Designing a nanobody against a bacterial DUF1508 protein

A surface built from strands and loops, with hydrophobic, polar and charged side chains close together, posed an awkward chemical problem. A binder had to cover nonpolar groups while giving any buried polar group a partner as good as the water it lost. The site in question lay on a bacterial DUF1508 domain-containing protein, and the binder was a 125-residue nanobody. Every structure and every verdict on binding here came from computation, with nothing measured.

Target sequence: MAKFVISRSTNAQYYFTFHGDNGERMLLSEMYVTKQSAINGAGAAKAASPYDKNYSRLTASNNQPYFLLKAENGQVLGVSETYSSTYARDTAIDTMKRTAPSASIVDNT

Starting nanobody: QVQLQESGGGLVQAGGSLRLSCAASGRTSSIYNVGWFRQAPGKEREFVAAINWRYDLTKYVDSVKGRFTISRDNSKNTVYLEMNSLKPEDTAVYYCGASTSESLFVTSVSGYDYWGQGTQVTVSS

Residues were numbered sequentially along each chain, without an antibody numbering scheme. Each substitution was made in the nanobody and judged against the baseline, the best design up to that point. The starting design could not be placed reliably on the target, so its residues had no dependable contacts.

Variant 1. The substitution p.Phe105Thr replaced an aromatic ring in CDR3, the third binding loop, with a small polar side chain. Predicted affinity decreased. The placement remained uncertain, so no contact could account for the loss.

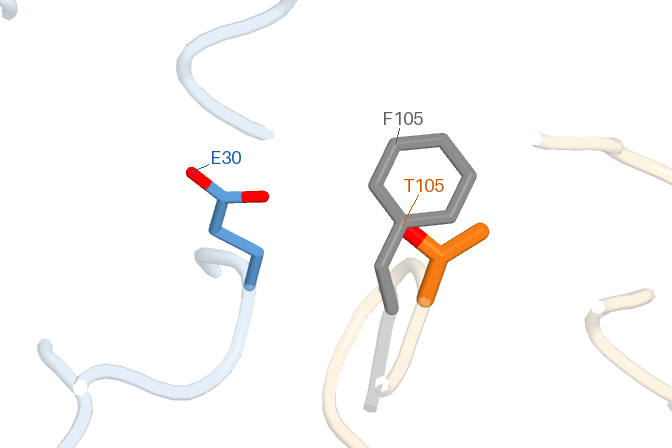
The p.Phe105Thr site near target Glu30, with the old side chain gray, the new one orange and target residues blue. In every panel, a dashed line is a polar contact in that particular model; only those that persist from model to model count as bonds in the text.

Variant 2. Also in CDR3, p.Gly111Lys put a long, positive side chain on a glycine with no established partner. The calculation disfavored it. No reliable complex emerged, although lost backbone freedom was one possible cause.

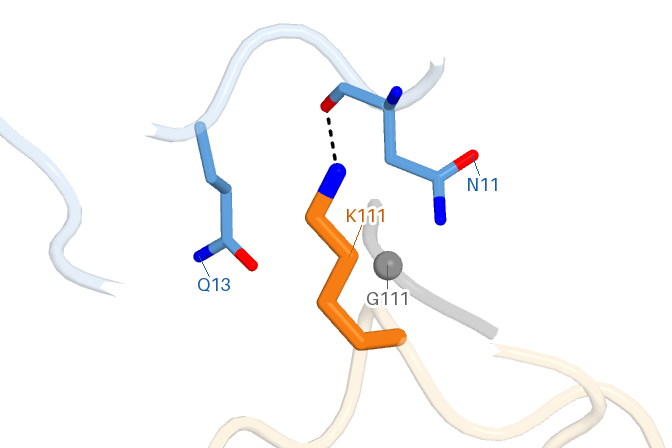
Close-up of p.Gly111Lys with target Asn11 and Gln13.

Variant 3. With p.Phe105Ile, the CDR3 ring gave way to a branched aliphatic group. Predicted affinity fell and the binding mode stayed unresolved, suggesting that hydrophobicity alone could not stand in for phenylalanine.

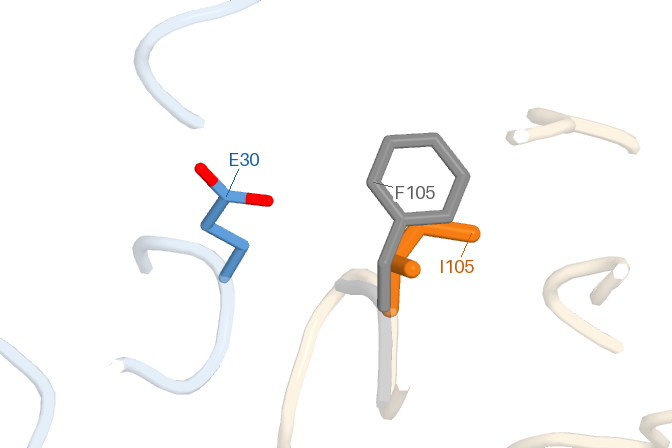
The p.Phe105Ile substitution beside target Glu30.

Variant 4. The substitution p.Ser103Arg exchanged a small CDR3 serine, whose contacts were unknown, for a large cation. It was disfavored by the calculation. Without a trustworthy model, the effects of size and charge could not be separated.

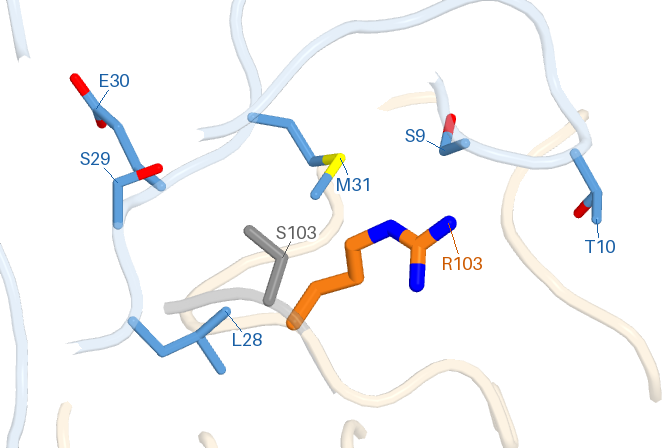
Close-up of p.Ser103Arg with target Ser9, Thr10 and Leu28 through Met31.

Variant 5. In CDR2, p.Leu57Asp introduced a carboxylate in place of a leucine with no assigned contacts. Predicted affinity was essentially unchanged. Since neither design docked convincingly, the tie said little about the position, and the baseline stood.

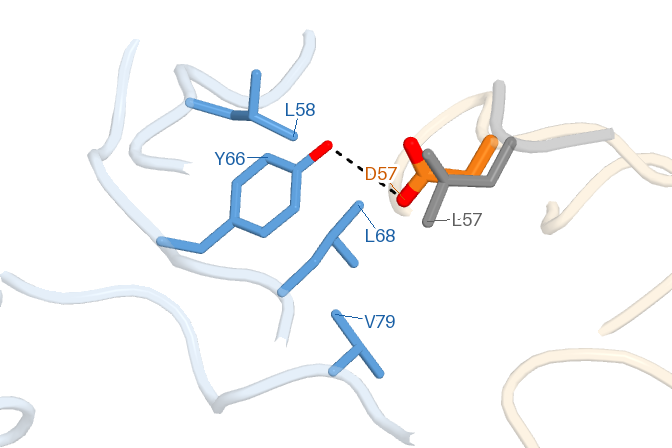
The p.Leu57Asp site with target Leu58, Tyr66, Leu68 and Val79.

Variant 6. The substitution p.Phe105Tyr kept the CDR3 ring and added a hydroxyl. Predicted affinity decreased, again without a dependable complex. Aromatic character was apparently not sufficient either.

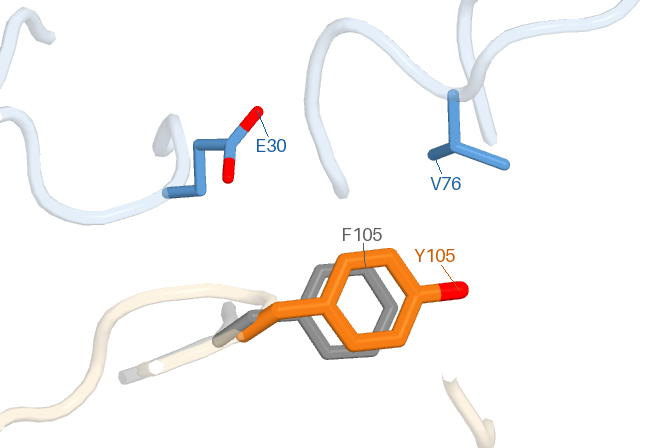
Close-up of p.Phe105Tyr with target Glu30 and Val76.

Variant 7. In p.Tyr55Gly, a CDR2 tyrosine with no known partner lost its whole side chain. The calculation disfavored the change. Less contact surface or a looser loop might have been responsible, but the uncertain placement supported neither firmly.

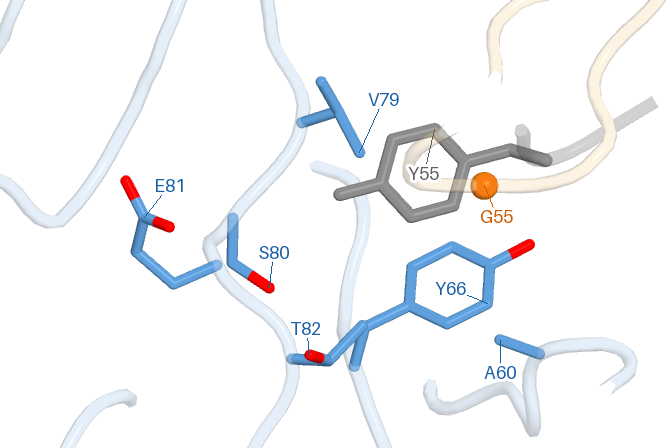
The p.Tyr55Gly site with target Ala60, Tyr66 and Val79 through Thr82.

Variant 8. The substitution p.Lys59Glu reversed the charge of a CDR2 residue whose surroundings were undefined. A decrease in predicted affinity followed. The model remained unreliable, so repulsion from an acidic target group could only be conjectured.

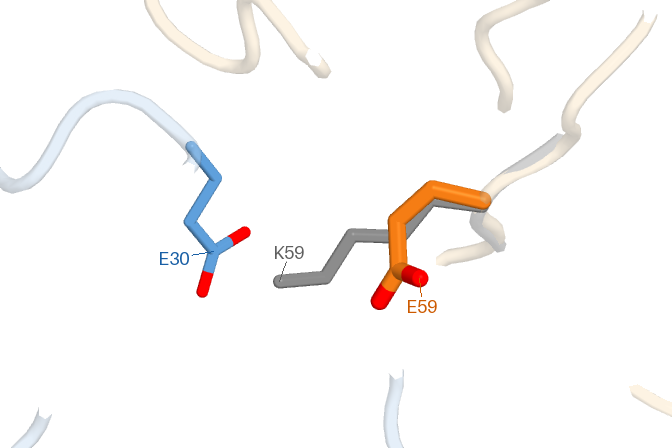
Close-up of p.Lys59Glu with target Glu30.

Variant 9. With p.Ser108Trp, a bulky indole replaced a CDR3 serine that had no established contacts. This was disfavored by the calculation, and no credible binding mode appeared to explain why.

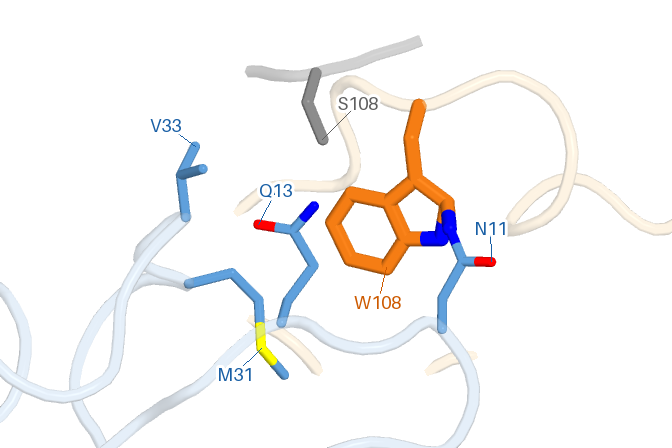
The p.Ser108Trp site with target Asn11, Gln13, Met31 and Val33.

Variant 10. The substitution p.Arg54Lys kept a positive charge in CDR2 while swapping guanidinium for an amine; the arginine had no assignable partner. Predicted affinity increased greatly, and this variant became the baseline. The nanobody now had a credible position on the target, yet its Lys54 only grazed target Glu81 and Thr82. Such slight contact did not explain the gain. Perhaps the slimmer side chain let the loop settle against the surface.

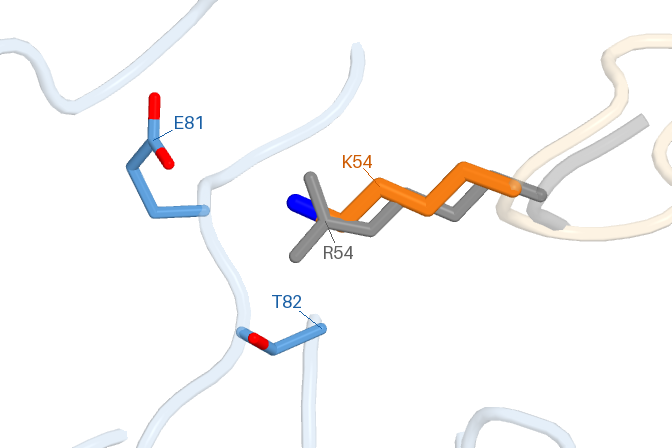
Close-up of p.Arg54Lys with target Glu81 and Thr82.

Variant 11. In CDR3, p.Ser101Gly removed a side chain that lightly brushed target Asn11 and Met31. The calculation strongly favored it, and it was carried forward alongside Lys54. The glycine retained only a faint contact with target Met31. With no new interaction to credit, the benefit plausibly came from removing a poorly accommodated hydroxyl or changing the loop's preferred shape.

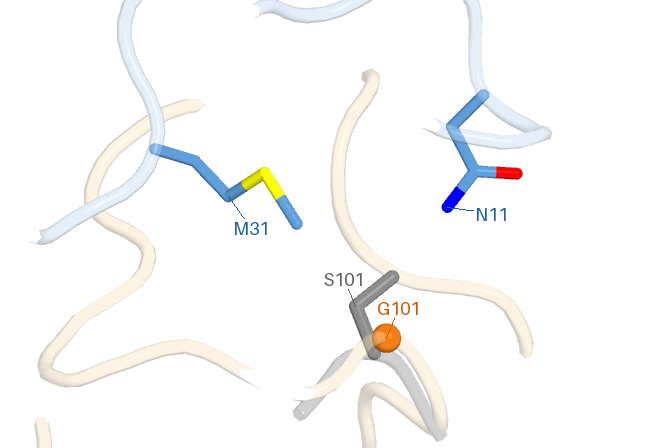
The p.Ser101Gly site with target Asn11 and Met31.

Variant 12. The substitution p.Phe105Ile was applied to this baseline, where the phenylalanine formed a main-chain hydrogen bond with the backbone of target Met31. Predicted affinity decreased sharply, and the complex could no longer be modelled reliably. Isoleucine had the same backbone groups, so the phenylalanine side chain may have helped hold CDR3 in shape.

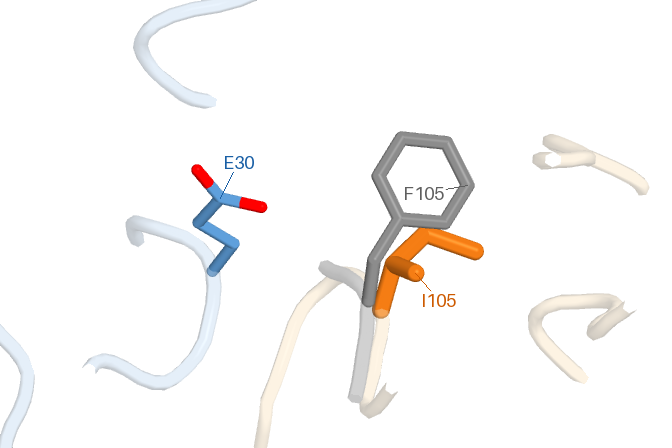
Close-up of p.Phe105Ile with target Glu30.

Variant 13. With p.Gly101Pro, a rigid ring replaced the flexible glycine that just reached target Met31. Predicted affinity increased, making this the new baseline. The proline rested against target Ser9, Asn11 and Met31, and binder Asp113 gained a close contact with target Asn11. Binder Ser103 lost its contact with target Glu30, and binder Ser110 its hydrogen bond to target Gln13. Like glycine, proline lacked serine's hydroxyl, but it probably also filled space and steadied a suitable bend.

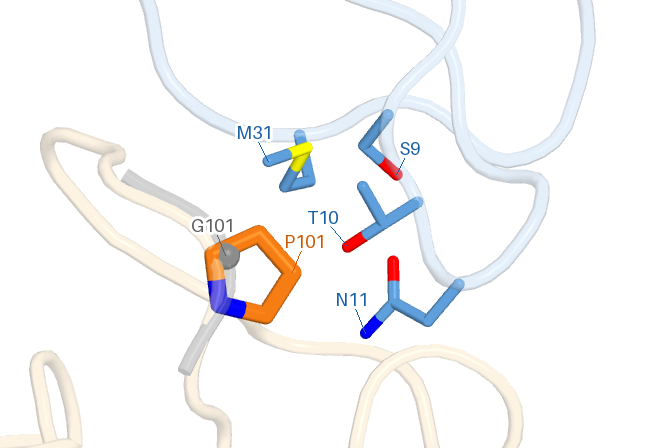
The p.Gly101Pro site with target Ser9, Thr10, Asn11 and Met31.

Variant 14. The substitution p.Phe105Leu placed an aliphatic side chain on the residue whose backbone bonded to that of target Met31. It was strongly disfavored by the calculation. The backbone bond survived, and binder Ser110 regained its hydrogen bond to target Gln13, so the contacts did not explain the loss. As threonine, isoleucine and tyrosine had also fared worse, the exact shape and chemistry of the phenyl ring seemed to matter.

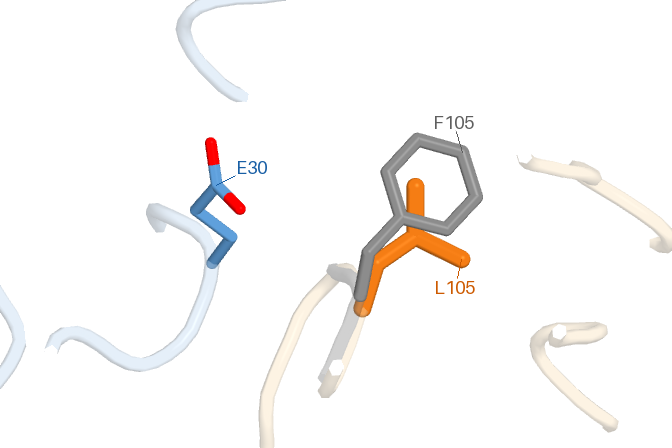
Close-up of p.Phe105Leu with target Glu30.

Variant 15. In p.Leu104Trp, the altered CDR3 leucine had lain against target Ser29, Glu30, Val76, Gly78 and Val79, with a backbone-to-backbone hydrogen bond to Ser29. Predicted affinity dropped steeply, and the nanobody lost its defined position. The indole was probably too large for a space that leucine filled well, and may have pushed the paired backbones apart.

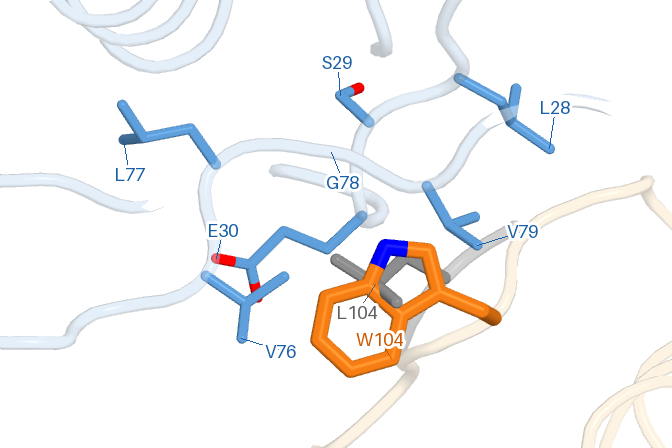
The p.Leu104Trp site with target Leu28 through Glu30 and Val76 through Val79.

Variant 16. The substitution p.Ser103Tyr enlarged a CDR3 residue that sat against target Met31. The calculation strongly disfavored it. Tyrosine touched target Ser9, Tyr15, Glu30 and Met31, and the bond from binder Ser110 to target Gln13 returned. However, binder Pro101 lost contact with target Ser9 and Asn11, and binder Glu102 lost its salt bridge to target Arg25. The ring appeared to win its contacts by displacing its neighbors.

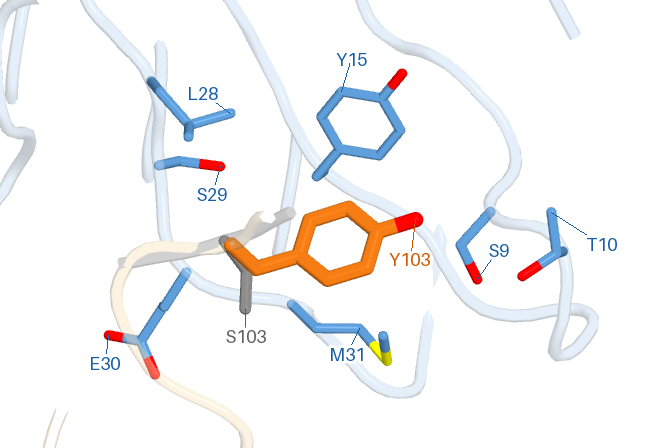
Close-up of p.Ser103Tyr with target Ser9, Thr10, Tyr15 and Leu28 through Met31.

Variant 17. With p.Ser103Leu, the same serine beside target Met31 became a medium-sized hydrophobe. Predicted affinity decreased. Leucine reached target Tyr15 and Met31, and binder Ser110 again bonded to target Gln13. Meanwhile, binder Glu102 came away from target Leu28, and binder Asp113 lost both its hydrogen bond and its close contact with target Asn11. Taken with arginine and tyrosine, this suggested that position 103 had little room for bulk.

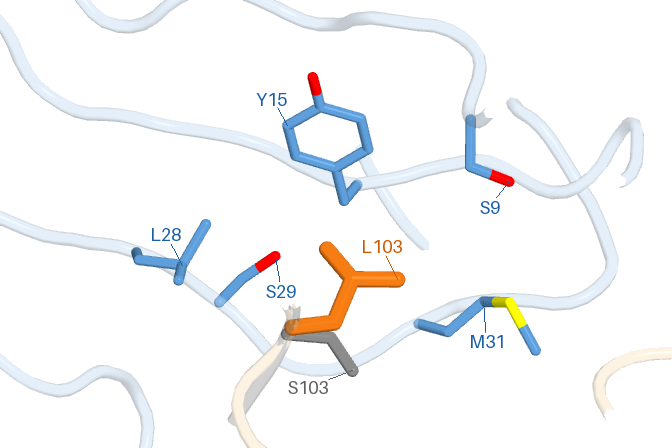
The p.Ser103Leu site with target Ser9, Tyr15, Leu28, Ser29 and Met31.

Variant 18. In CDR2, p.Leu57Met lengthened a side chain that leaned on target Leu68. The change was disfavored by the calculation. Methionine kept that contact and added target Val76, so the contacts offered no explanation. Its flexibility might have carried a cost, though the earlier tie with aspartate, in an unplaced design, left this position's needs uncertain.

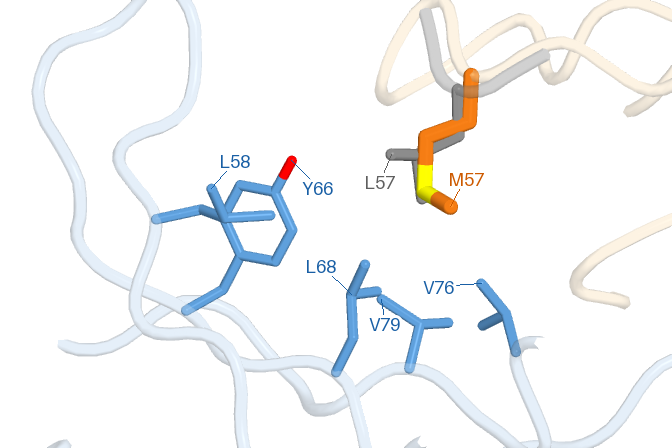
Close-up of p.Leu57Met with target Leu58, Tyr66, Leu68, Val76 and Val79.

Variant 19. The substitution p.Thr107His put an imidazole on a CDR3 residue that had only skimmed target Glu30. A large decrease in predicted affinity resulted. Histidine formed a hydrogen bond to target Glu30, while binder Ser99 and Ser110 gained bonds to target Asn11 and Gln13, respectively. These additions did not account for the outcome, although the ring may have disturbed the salt bridge between binder Lys59 and target Glu30.

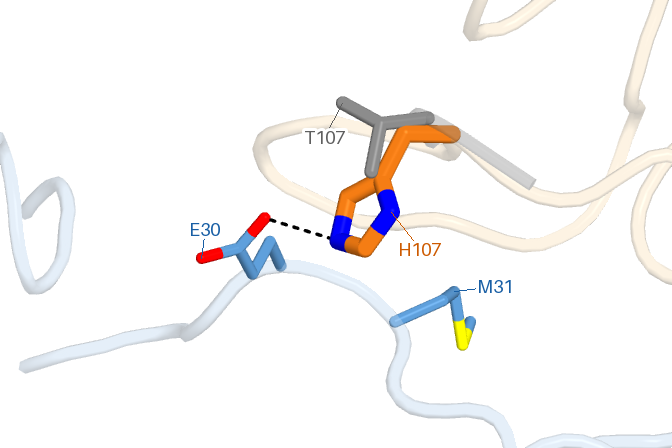
The p.Thr107His site with target Glu30 and Met31.

The best design overall was variant 13, which differed from the start by p.Arg54Lys/p.Ser101Pro, the proline having arrived by way of glycine. Its predicted affinity was far higher than that of the starting nanobody, and its interface was modelled with confidence.

Final nanobody: QVQLQESGGGLVQAGGSLRLSCAASGRTSSIYNVGWFRQAPGKEREFVAAINWKYDLTKYVDSVKGRFTISRDNSKNTVYLEMNSLKPEDTAVYYCGASTPESLFVTSVSGYDYWGQGTQVTVSS

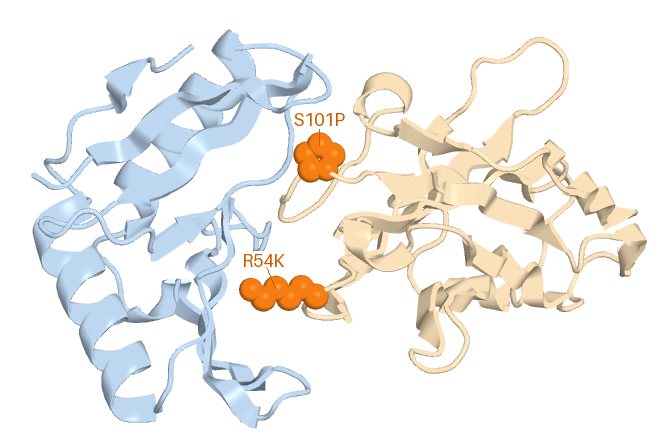
The whole final complex, with the target pale blue, the binder pale orange and the changed side chains, Lys54 and Pro101, as orange spheres.

For this target, the predictions favored a CDR3 that paired its backbone with a target strand region, binder Leu104 bonding to target Ser29 and binder Phe105 to target Met31. Position 104 suited leucine, which also covered target Val76, Gly78 and Val79, and position 105 preferred phenylalanine to every alternative tried. Binder Pro101, a small Ser103 and Val106 gathered around target Met31. At the polar margins, binder Glu102 formed a salt bridge with target Arg25 despite lying near the like charge of target Glu81, while binder Asp113 and the backbone of Gly111 hydrogen-bonded to target Asn11.

In CDR2, the predictions favored lysine over arginine at position 54. The modelled interface used binder Tyr55 to cover target Tyr66, Val79 and Thr82 and to bond with the backbone of target Ser80. It also placed binder Leu57 against target Leu68, and positive binder Lys59 opposite target Glu30.

The calculations argued against added bulk at binder positions 103, 104 and 107, replacement of Phe105, and methionine at 57. More tentatively, since those models were unreliable, they discouraged removing the Tyr55 ring, reversing the Lys59 charge, or enlarging positions 108 and 111. Extra contacts and hydrogen bonds often accompanied lower predicted affinity, so preserving the fit of CDR3 appeared to matter more than adding to it.